The target, an HMA domain-containing protein from Cytophagales, has the sequence: MDKQIKFKTNVKCGACVAGITPAMDNLKAKHWEVDLTSPDRILTVQGEIKPEEIKAALDRSGYKGESI

The starting binder, an antibody Fv, has the sequence: VH: EVQLVESGGGLVKPGGSLKLSCAASGFTFSNYHMSWVRQTPEKRLEWVATINQDGSFAYYPDSVKGRFTISRDNAKNSLYLQMSSLRSEDTAMYYCARELFYKKRYRFIDYWGQGTSVTVSS VL: EIVLTQSPALMAASPGEKVTITCSVSLSDGYAVLFWYQQKSETSPKPWIYGTSNLASGVPVRFSGSGSGTSYSLTISSMEAEDAATYYCQQASDAPQTFGGGTKLEIK

Folding the sequences together gives this model.
Amino acid sequence: MDKQIKFKTNVKCGACVAGITPAMDNLKAKHWEVDLTSPDRILTVQGEIKPEEIKAALDRSGYKGESI
Amino acid sequence: EVQLVESGGGLVKPGGSLKLSCAASGFTFSNYHMSWVRQTPEKRLEWVATINQDGSFAYYPDSVKGRFTISRDNAKNSLYLQMSSLRSEDTAMYYCARELFYKKRYRFIDYWGQGTSVTVSS
Amino acid sequence: EIVLTQSPALMAASPGEKVTITCSVSLSDGYAVLFWYQQKSETSPKPWIYGTSNLASGVPVRFSGSGSGTSYSLTISSMEAEDAATYYCQQASDAPQTFGGGTKLEIK
């Protein structure tokens, strides 16, 4: 089972997910998604990615996240 | 190949409790969001609960929040729905569902189980 | 909360007829997509169309999906008896996830 890292985010909509996609794809994670139907817009990342890299990717895209 | 088999449905009185189970096989269970969706006697589909891959987060609509608890045991490839304070409007066929994300953001059901029937009646 | 309105609620079609089922979405962010499920009597629903226009595995090519904004449709280019079923649309653009009320399609 690959390690999964989760963030609460302020990503609110489909356009917001499009906005973070370039930075998230550059992480080269095995998989990632944002659940737009979750109350906290949970971002899940699978792969050998450090939480600090994920937070930086969100910050560069103009969004905020808190590791959980 | 992929199988989702629900059990635990039955007849229960208003205010009662019931625990549904779903046995999953044919895929790596811990890689997927899982959900419960119910179909009322009027054939309406209603989302009931979703749980993420490791069970750290669960989400519910207001109609069941506080009464229902979704859980999973990834070691047993099993999904559960604990229902309490049951009402007549909870009468439905309950489906276990496997979920995927379209374009990293739109959660949808890519496999439905067989369903287990719950009847809440005096 | 996003409301999905399917139309018609009930329809019938003869073999060979073109069938169009619609799903109206109460709100759209311009990026929304819809999902469709087919349910035959006494069986569980099956994924049918995902992401508005992509056919699920095993779905005949006579089916197609289209739409954008607040208006989406499922089309059968030539009705066959096995297509008689109830079709549901679903959105996942905002919490909570919601379904349309269904369109029951019968063969004449």

The site spans a helical patch of small, nonpolar residues (G14, A15, V17, A18), strands bearing Q4, K6, E33 and I42, and a loop running from D35 to R41. Binder residues are marked heavy or light, and all others belong to the target. Numbering is sequential along each chain and follows no antibody scheme.

Every verdict on binding comes from a prediction about the interface, and the structures too are computed rather than measured. Each variant is made from the reference, the best design so far. Initially this is the starting binder, which has no reliable placement on the target.

If we introduce heavy S to W at position 30 and heavy K to R at position 104, predicted binding holds about steady. The first adds bulk to CDR-H1 and the second preserves a positive charge in CDR-H3. Placement remains uncertain, and neither change is kept.

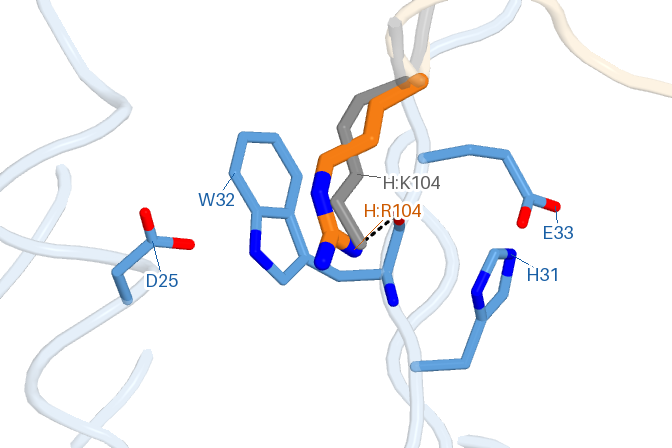
Heavy K to R at position 104, with the old side chain gray, the new one orange, and target D25, H31, W32 and E33 blue. In every panel, a dashed line is a polar contact in that particular model; a bond that most other predictions lack is treated as absent in the text.

For heavy Y to R at position 59 with heavy R to N at position 105, the predicted effect on binding is unfavorable. CDR-H2 gains a positive charge and CDR-H3 loses one, but no dependable contacts explain the decline.

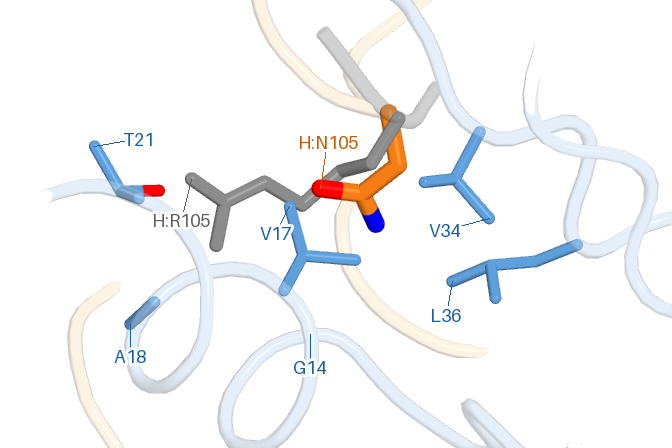
Heavy R to N at position 105, with target G14, V17, V34 and L36.

The computed effect of heavy D to I at position 54 and heavy F to L at position 101, judged against the reference, is a reduction in binding. Aliphatic groups replace an acid and a ring. With the complex still unsettled, the cause stays open.

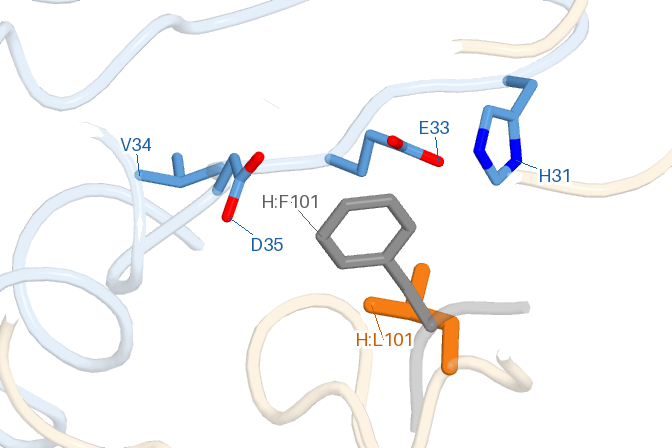
Heavy F to L at position 101, with target H31, E33, V34 and D35.

The combination of heavy F to Y at position 101, light D to G at position 29 and light Y to L at position 31 is a predicted loser for binding. CDR-H3 gains a hydroxyl while CDR-L1 loses a charge and a ring, again without a trustworthy geometry to interpret.

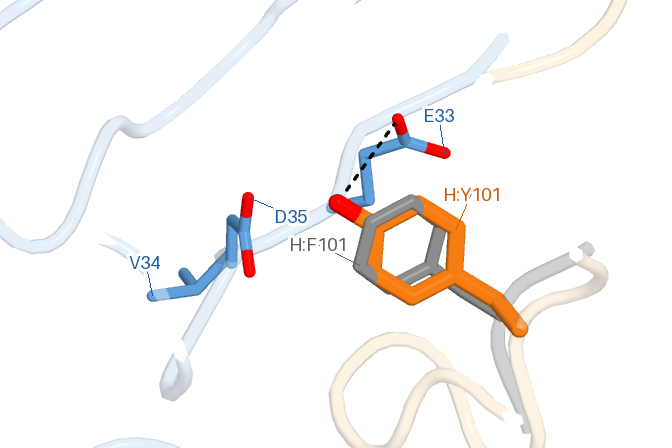
Heavy F to Y at position 101, with target E33, V34 and D35.

With heavy F to L at position 57, predicted binding improves. The binder now takes a definite position, with heavy L57 of CDR-H2 resting against K6, I42 and I68. A branched aliphatic group probably fits among two isoleucines and the lysine's hydrocarbon stem better than a broad ring does. This variant becomes the reference.

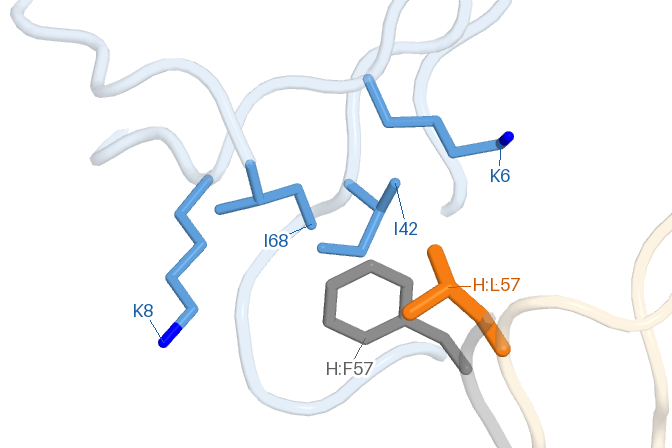
Heavy F to L at position 57, with target K6, K8, I42 and I68.

If we introduce heavy Y to V at position 59 and heavy Y to E at position 106, we see much looser predicted binding. In the reference, heavy Y59 lies against S38 and P39, and heavy Y106 against L36. The variant cannot be placed reliably. Lost aromatic surface or an acid beside a leucine could be responsible.

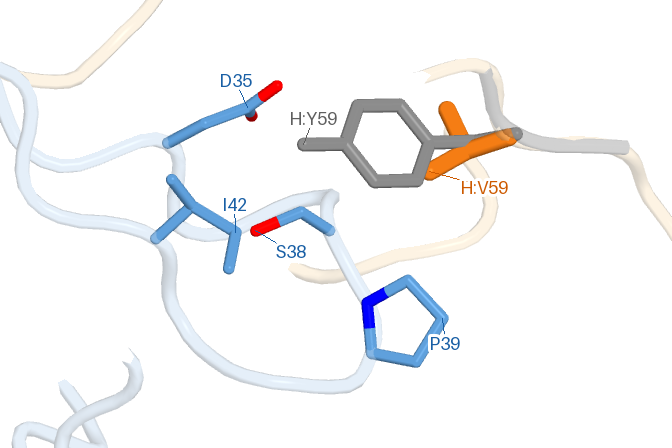
Heavy Y to V at position 59, laid onto the reference pose, with target S38, P39 and I42.

The predicted effect of heavy Q to R at position 53 and light A to S at position 95 is a large improvement in binding. Heavy R53 keeps the glutamine's contact with Q4, adding a hydrogen bond to H31 and a salt bridge with E33. Light S95 touches T37 as the alanine did, and also hydrogen-bonds to its backbone. Each adds polar pairing without giving up packing, so either may contribute. Both are carried forward.

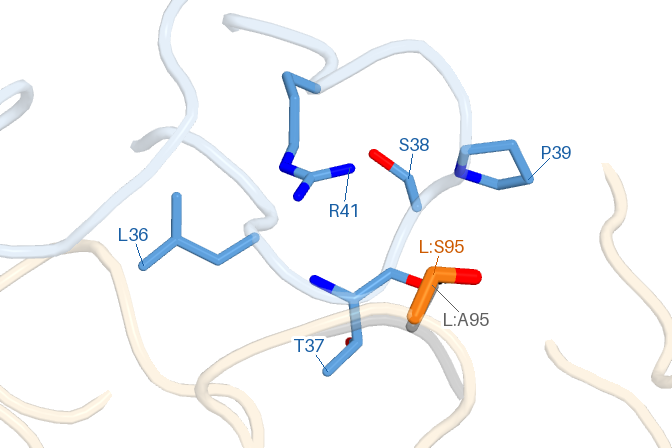
Light A to S at position 95, with target L36, T37, S38 and R41.

For three heavy changes, D to P at position 54, K to R at position 104 and Y to R at position 106, the computed effect on binding is strongly unfavorable. Previously, heavy D54 forms a salt bridge with K6, heavy K104 lies along W32 and E33 and pairs backbones with V34, and heavy Y106 meets L36. Afterward, the binder's position is uncertain. Losing the salt bridge or putting a charge beside L36 are plausible causes.

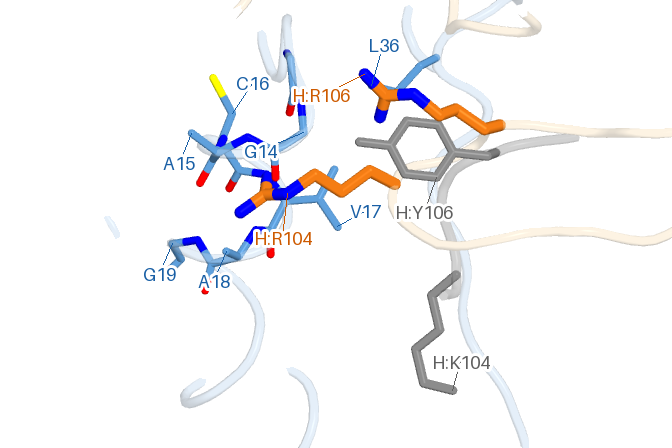
Heavy K to R at position 104 and Y to R at position 106, laid onto the reference pose, with target G14, V17 and L36.

The pairing of heavy F to Y at position 101 with light Y to H at position 31 is a predicted loser by a wide margin. Heavy Y101 retains contact with E33 and D35, while light H31 keeps A15 but loses G14. Heavy R105 picks up G14 but loses its backbone hydrogen bond with L36, and heavy Y59 leaves I42. These scattered shifts suggest a disturbed fit, which either change could cause.

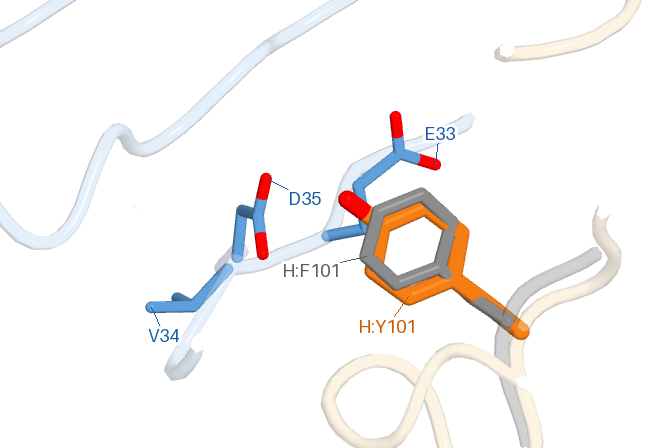
Heavy F to Y at position 101, with target E33, V34 and D35.

With heavy N to F at position 52, predicted binding suffers greatly. The asparagine only grazes K6, whereas the phenylalanine presses against K6 and I42. However, heavy Y59 loses I42, and the backbone bond between heavy R105 and L36 disappears. The ring seems to win its contacts by crowding out a better arrangement.

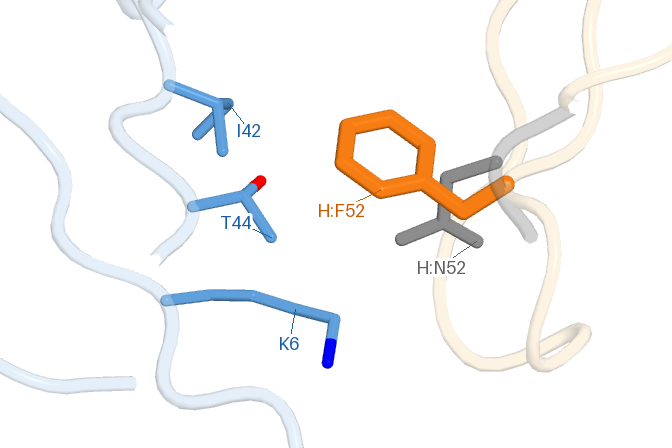
Heavy N to F at position 52, with target K6, I42 and T44.

If we introduce heavy Y to R at position 106 and light Y to F at position 31, much looser binding is predicted. The heavy tyrosine covers L36 and the light one G14 and A15, but their replacements leave no dependable complex. Arginine may suit the leucine poorly, though the missing hydroxyl at light position 31 could also matter.

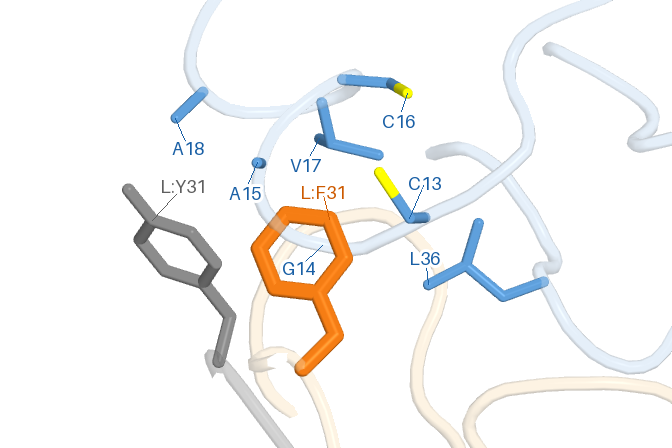
Light Y to F at position 31, laid onto the reference pose, with target G14, A15 and A18.

The modelled effect of heavy S to Y at position 56, heavy R to K at position 107 and light S to G at position 93 is a reduction in binding. Heavy Y56 gives up the serine's hydrogen bond to K6 and finds no lasting partner. Heavy K107 preserves the salt bridge with D35 and hydrogen bond to T37, and light position 93 remains marginal. Elsewhere, heavy Y59 loses I42, heavy K104 loses E33, and heavy R105 trades its L36 backbone bond for contact with G14. The lost hydrogen bonds may explain the decline.

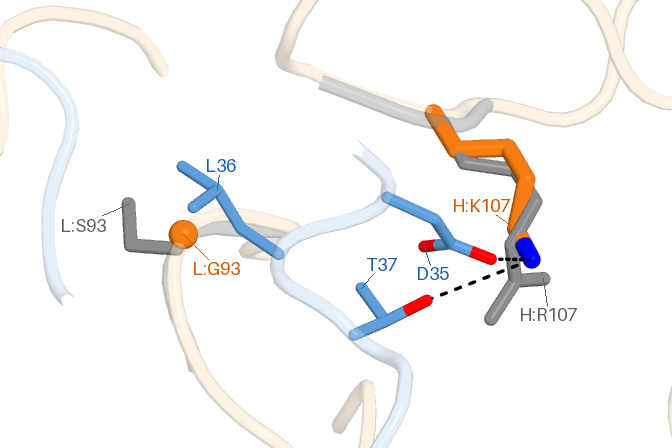
Heavy R to K at position 107 and light S to G at position 93, with target D35, L36 and T37.

Heavy L to V at position 57, together with light S to E at position 93, is a predicted loser for binding. The shorter valine loses K6 and only skims I42 and I68, while light E93, like the serine, scarcely reaches the target. Heavy Y59 gains packing and a hydrogen bond with D35, but heavy R105 loses its backbone bond with L36. Valine may underfill the patch, although its effect is not isolated.

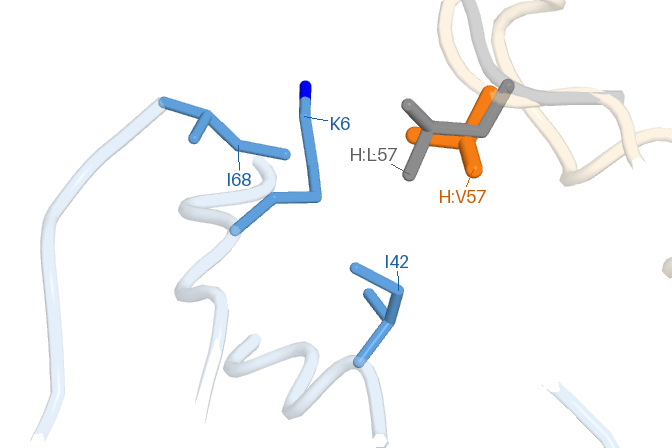
Heavy L to V at position 57, with target K6, I42 and I68.

With heavy N to Q at position 31, heavy F to Y at position 108 and light G to D at position 30, computed binding improves. None of these positions holds a steady target contact before or after. Light Y31 gains A18, while heavy R107 loses packing against D35 but keeps the salt bridge. The contacts do not clearly explain the gain, which may come indirectly through loop shape. All three changes enter the reference.

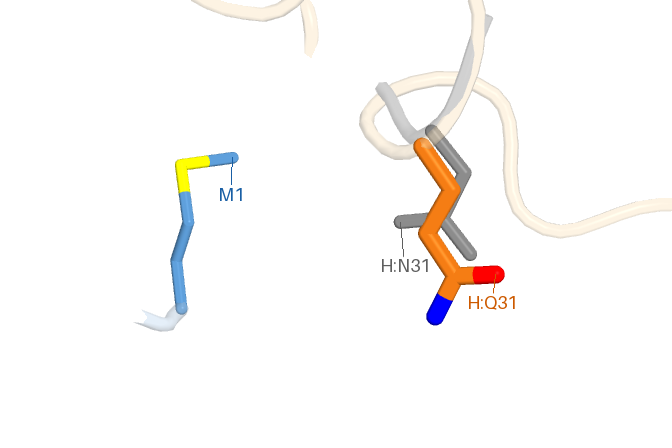
Heavy N to Q at position 31, with target M1.

If we introduce heavy R to Y at position 53, the prediction is much looser binding. The tyrosine stays against Q4 and hydrogen-bonds to it, but the salt bridge with E33 is gone. Heavy H33 gains a hydrogen bond to target E33, yet these new bonds apparently cannot replace the charge pair.

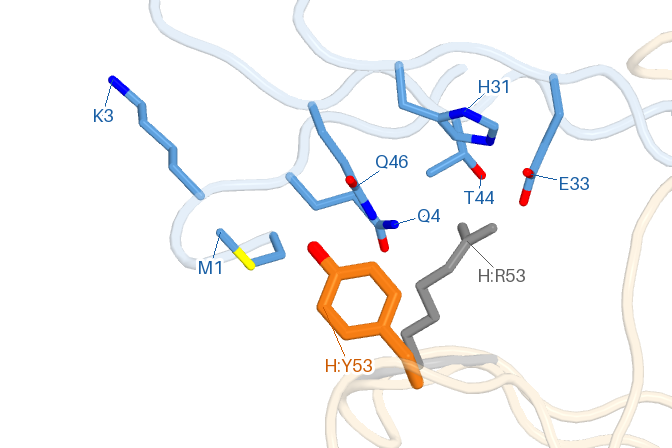
Heavy R to Y at position 53, with target Q4, H31 and E33.

The best design carries heavy Q31, R53, L57 and Y108 with light D30 and S95. It has a well-defined modelled interface and is predicted to bind far better than the start. Its sequence is: VH: EVQLVESGGGLVKPGGSLKLSCAASGFTFSQYHMSWVRQTPEKRLEWVATINRDGSLAYYPDSVKGRFTISRDNAKNSLYLQMSSLRSEDTAMYYCARELFYKKRYRYIDYWGQGTSVTVSS VL: EIVLTQSPALMAASPGEKVTITCSVSLSDDYAVLFWYQQKSETSPKPWIYGTSNLASGVPVRFSGSGSGTSYSLTISSMEAEDAATYYCQQASDSPQTFGGGTKLEIK

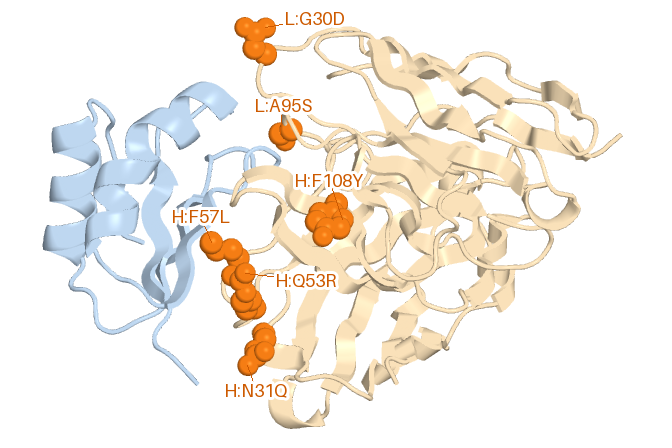
The final complex, with the target pale blue, the binder pale orange, and side chains that differ from the start as orange spheres.

Against this target, the predictions favor matched charges around closely fitted packing. The clearest evidence supports arginine at heavy 53, facing E33, and leucine at heavy 57, against K6, I42 and I68. The favored interface also offers K6 an acid and a small hydroxyl (heavy D54 and S56), D35 a base (heavy R107), R41 an acid (light D94), and the T37 backbone a hydrogen-bond partner (light S95). Heavy K104 and R105 pair backbones with V34 and L36.

Aromatic side chains at heavy 59, 101 and 106 and light 31 supply further packing, though they are only ever varied alongside other changes. The predictions disfavor a bulky ring at heavy 52 and trading the charge at heavy 53 for tyrosine. Less certainly, they disfavor a charge at heavy 106, a shorter side chain at heavy 57, and removing the polar partners of K6.